# Side-chain edits in a nanobody against a Wallemia pyridoxal phosphate homeostasis protein

The target is the pyridoxal phosphate homeostasis protein of the fungus Wallemia.

Target sequence: MSLKERLLDVRQNINKKSSTATLIAVSKYQPVSKIKEFLSYHQTDFGENYIQELERKSKELQGSDIKWHFIGKLQSNKLKSLAAIPNLKSIQTLEKLSHAKKLDELLTKQLDIFIQINTSNEDNKGGLGNHSSELDDLIAFLKQSKHLNLIGLMTIGSLKESTADSEVNNDFMRLVDTRNTLNQRHGLNLKLSMGMSADYIRALDYQSDFVRVGSLLFGERPQKHEL

Starting nanobody (VHH): DVQLVESGGGLVQPGGSLRLSCAASGRTRRIVEMGWFRQAPGKEREFIGAILRFSGNTYYALSEKGRFTISRDNSKNTLYLQMNSLRPEDTAVYYCAAESPLKRTDDKFNYWGQGTLVTVSS

Numbering is sequential along each chain, not by an antibody scheme. The target site centres on a helix bearing M173, R174, V176, D177, N180, T181 and Q184. Around it lie helical residues K17 and L204 to Y206, and loop residues H131, E167, V168 and Q207. All structures and outcomes here are predictions from a structural model, plausible but untested by experiment. Each candidate is an edited nanobody, made from and compared with the current lead, which is initially the starting design.

## R104Y

R104 in CDR3 hydrogen-bonds to the target backbone at K17 and L204. With tyrosine in its place, predicted binding is reduced. The candidate cannot be placed reliably on the target, but tyrosine probably lacks the reach and multiple donors that let arginine bridge backbone carbonyls. R104 stays.

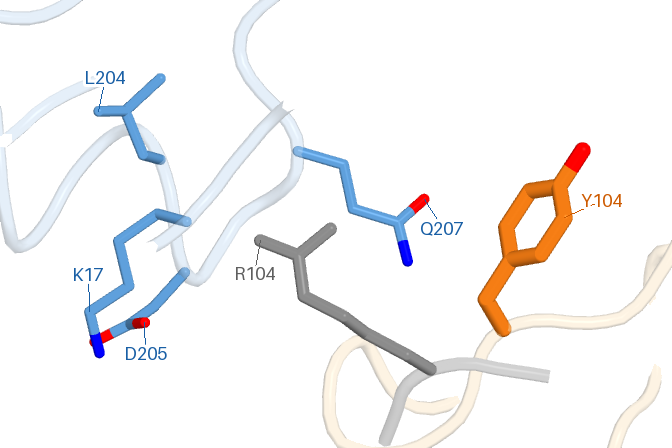
R104Y near target K17, L204, D205 and Q207, with the old side chain gray, the new one orange and target residues blue. Dashes in these pictures mark polar contacts in a single prediction; the discussion ignores those that don't recur across predictions.

## S55K

S55 in CDR2 rests against target H131 and hydrogen-bonds through its backbone to D177. Lysine here is predicted to be strongly deleterious. No dependable binding geometry emerges. The long side chain may not fit, even with an acidic residue nearby, and serine is kept.

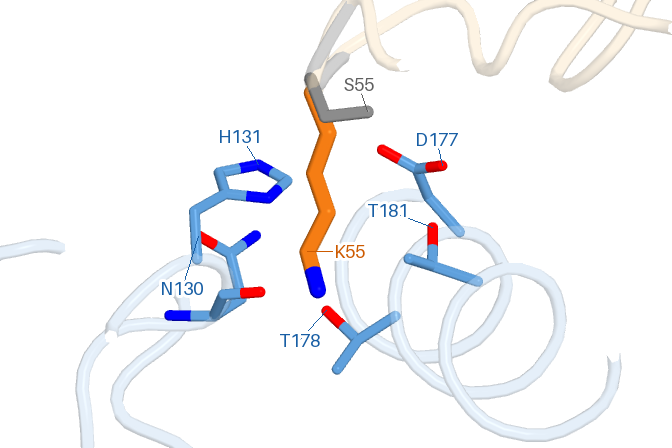
S55K laid onto the earlier design's pose, near target H131, D177 and T181.

## R30I

R30 in CDR1 only grazes target E167, V168 and M173. Changing it to isoleucine improves predicted binding, and this candidate becomes the current lead. I30 is just as peripheral, but the backbone of binder R53 gains a hydrogen bond to target D177, and binder R104 meets target Q207. The benefit may be indirect, with the β-branched residue shaping CDR1 and its neighbouring loops.

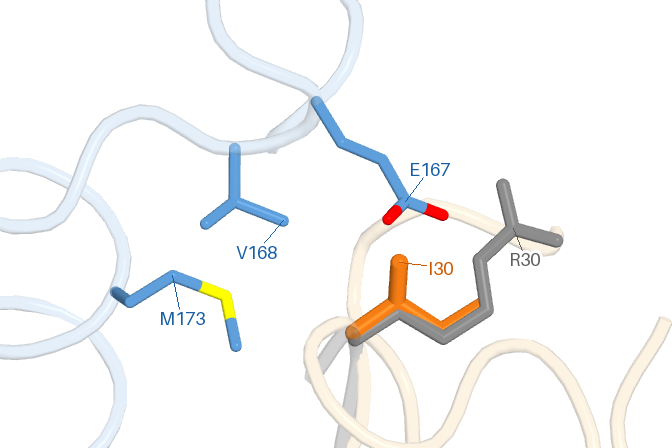
R30I beside target E167, V168 and M173.

## T105S

T105 in CDR3 makes no persistent contact with the target. Trimming it to serine is predicted to be neutral. Serine also stays clear, so the missing methyl group probably matters little to the interface. The current lead keeps threonine.

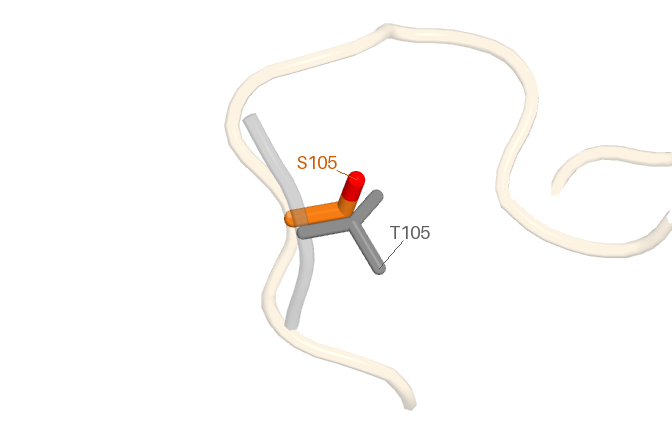
T105S, with no target residue close enough to draw.

## T58I

T58 in CDR2 has no regular partner on the target. Isoleucine here brings a predicted gain and is carried forward. I58 does not engage the target either, but binder V32 now touches target D177 instead of M173, binder S55 adds a side-chain hydrogen bond to D177, and binder N57 reaches target T181. A subtle repositioning of CDR2 along the helix could be responsible.

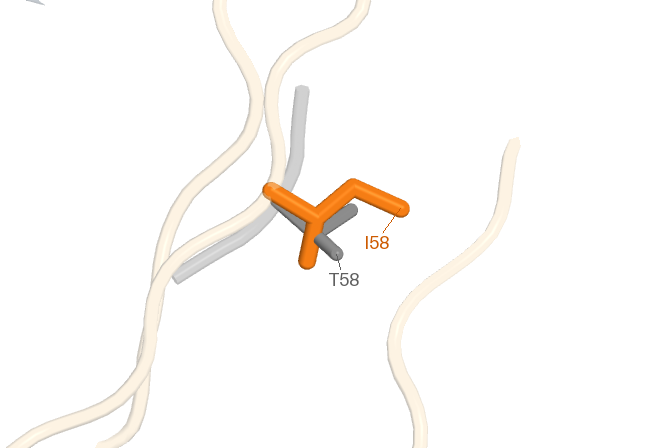
T58I, with no target residue near enough to show.

## L102I and R104L

In the current lead's CDR3, L102 lies against target D205 and Y206, while R104 touches and hydrogen-bonds to target Q207. Together, isoleucine at 102 and leucine at 104 are predicted to weaken binding greatly, and neither is kept. I102 retains only Y206, L104 has no lasting contact, and binder N57 loses target T181. Both lost packing and lost hydrogen bonding may contribute, though this candidate cannot separate them.

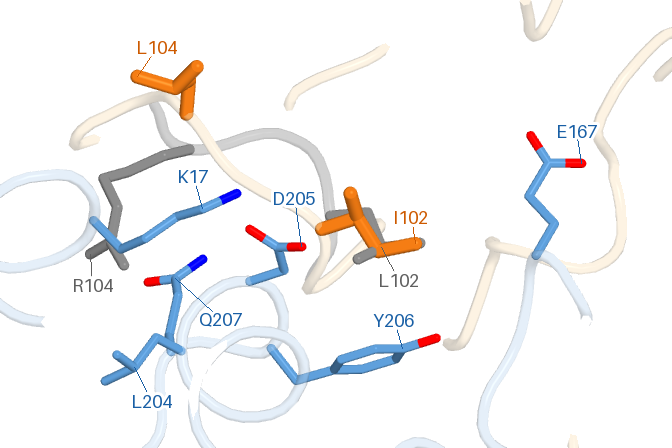
L102I and R104L with target K17 and L204 to Q207.

## L102V

This edit shortens L102, the neighbour of target D205 and Y206, while leaving R104 intact. The result is a large predicted loss, so leucine remains. Like isoleucine, valine holds Y206 but misses D205. Both branch close to the backbone, suggesting that leucine's more distant branch is what spans the two residues.

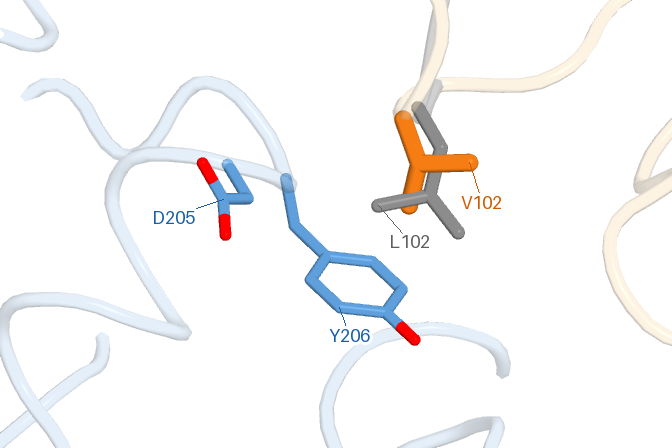
L102V beside target D205 and Y206.

## R29M and P101Y

R29 in CDR1 skims target E167, V168 and M173. P101 in CDR3 nestles among target M173, V176 and Y206, with a backbone hydrogen bond to Q207. With methionine at 29 and tyrosine at 101, predicted binding is sharply reduced, and both edits are dropped. The modelled complex is too uncertain to assign contacts. Tyrosine may crowd the hydrophobic patch and loosen the loop, but an effect of R29M cannot be excluded.

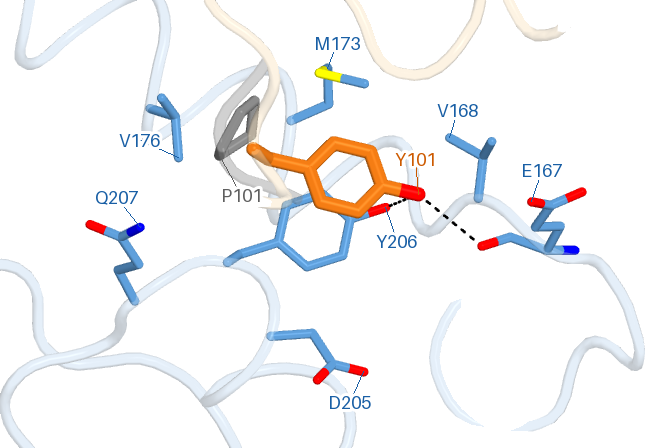
P101Y among target M173, V176, Y206 and Q207.

## I30L

I30 in CDR1 lightly brushes target E167, V168 and M173. Its isomer leucine is predicted to be highly deleterious, so isoleucine stays. L30 makes the same faint contacts, while binder V32 shifts from target D177 back to M173. These small changes do not explain so large an effect, although a preference for β-branching within the loop would fit.

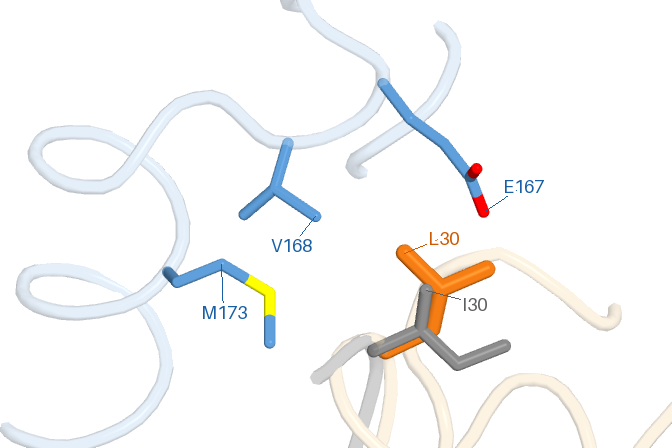
I30L near target E167, V168 and M173.

## S55L

S55 in CDR2 now hydrogen-bonds to target D177 through both backbone and side chain. Substituting leucine causes a large predicted loss, and serine is retained. The model yields no trustworthy arrangement of the complex. As with lysine, bulk is a likely problem, and leucine also offers the carboxylate no side-chain donor.

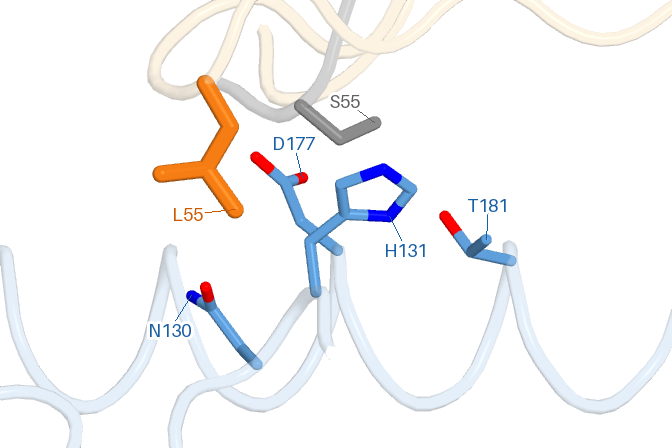
S55L with target N130, H131, D177 and T181.

## L52I

L52 in CDR2 sits against target D177 and N180. With isoleucine, predicted binding is essentially unchanged, and the current lead stands. I52 keeps both contacts and adds T181, while binder N57 gains a hydrogen bond to target Q184. However, binder S55 loses its side-chain bond to target D177, and binder V32 trades D177 for M173. The gains and losses may cancel.

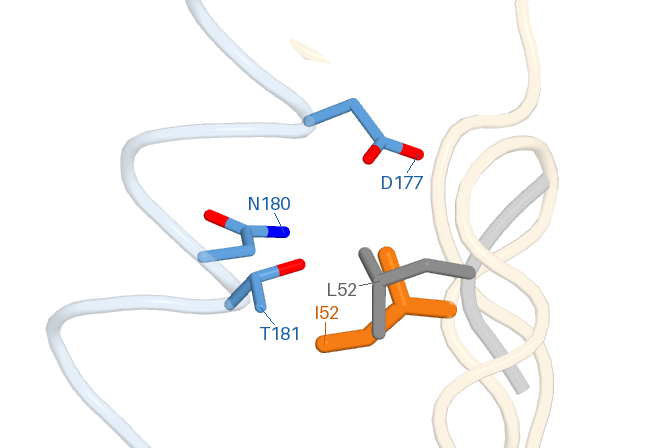
L52I against target D177, N180 and T181.

## L52V

Valine replaces the same leucine over target D177 and N180. This edit is predicted to weaken binding substantially and is not adopted. V52 still touches both residues, and binder S55 and V32 change as they do with isoleucine, but the added contacts with target T181 and Q184 are absent. The smaller side chain seems to incur the same costs without compensation.

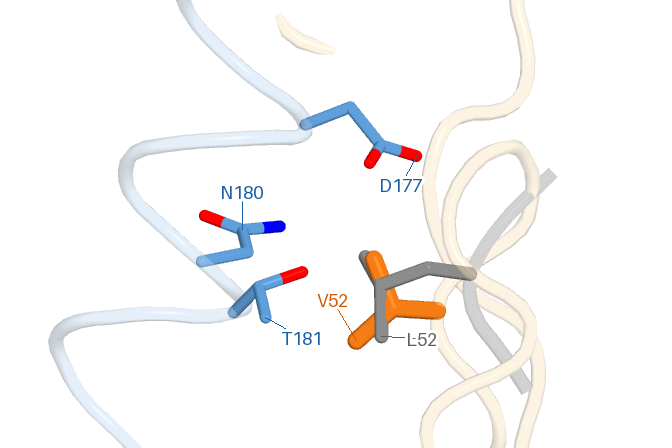
L52V against target D177, N180 and T181.

## S55Q

Glutamine puts a longer polar side chain in place of S55, the CDR2 partner of target D177. Predicted binding is greatly reduced, so serine remains. Q55 touches target H131 and hydrogen-bonds to T181, but gives up both bonds to D177. Binder V32, L52 and R53 lose their hold on D177 too. Taken with lysine and leucine, this suggests that larger residues push the loop off the aspartate, whatever their polarity.

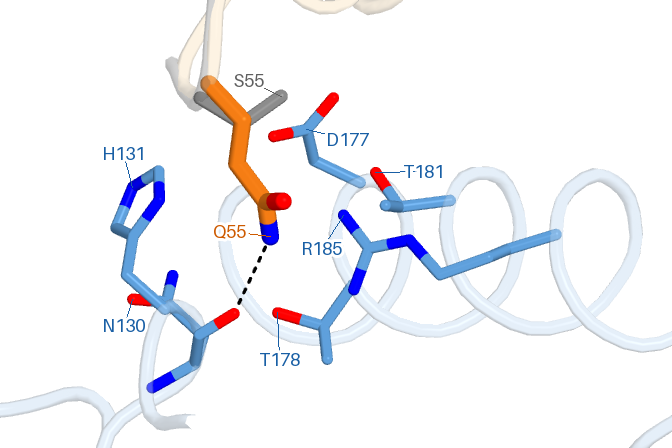
S55Q near target H131, D177, T181 and R185.

## L52M and E99W

L52 in CDR2 contacts target D177 and N180, and E99 in CDR3 hydrogen-bonds to N180. Methionine at 52 with tryptophan at 99 is predicted to be beneficial, and the pair enters the current lead. M52 lies against N180 and W99 against target V176. Binder V32 adds target M173 and binder S55 adds target T181, while N180 loses its hydrogen bonds to binder E33 and position 99. Broader nonpolar coverage of the helix may outweigh those bonds, but neither edit can be credited alone.

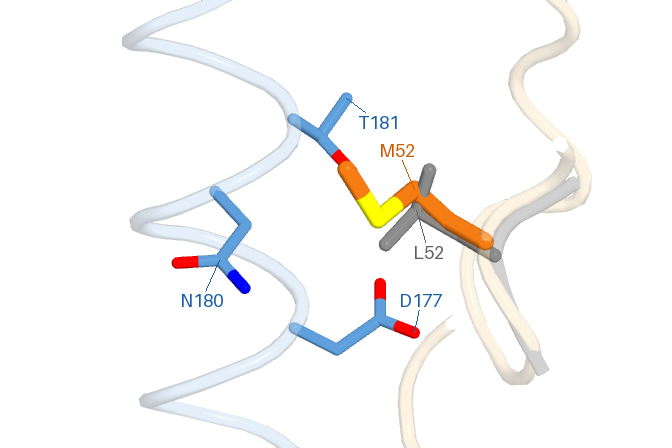
L52M beside target D177, N180 and T181.

## R30I, L52M, T58I and E99W combined

The best design overall carries these four edits. Its predicted binding is greatly improved over the start, and its interface is modelled with confidence.

Final nanobody: DVQLVESGGGLVQPGGSLRLSCAASGRTRIIVEMGWFRQAPGKEREFIGAIMRFSGNIYYALSEKGRFTISRDNSKNTLYLQMNSLRPEDTAVYYCAAWSPLKRTDDKFNYWGQGTLVTVSS

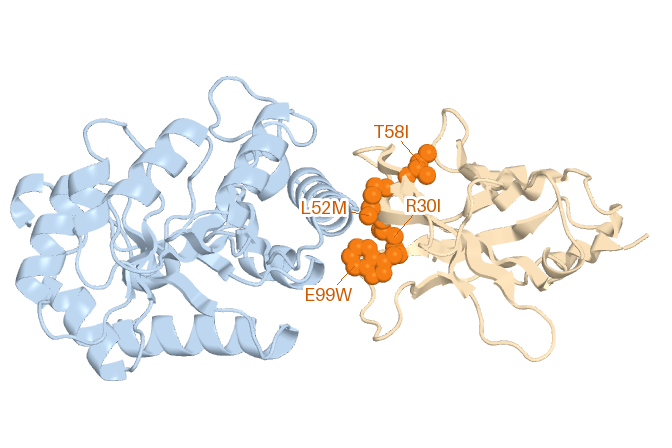
The final complex, with the target pale blue, the binder pale orange and side chains that differ from the start as orange spheres.

The predictions favor a binder that surrounds target D177 with hydrogen bonds from the CDR2 backbone at R53, F54 and S55, helped by the small serine side chain. They also favor nonpolar cover for target M173 and V176, supplied by binder V32, F54, W99 and P101, with leucine at 102 spanning target D205 and Y206. At the edges, binder R27 forms a salt bridge with target E167, and binder R104 donates hydrogen bonds to the target backbone.

Within the binder, isoleucine is preferred at 30 and 58 despite little or no direct contact. Position 52 accepts leucine or isoleucine, or methionine alongside W99. The predictions disfavor larger residues at 55, valine at 52 or 102, leucine at 30 and tyrosine at 104, as well as the pairs L102I with R104L and R29M with P101Y.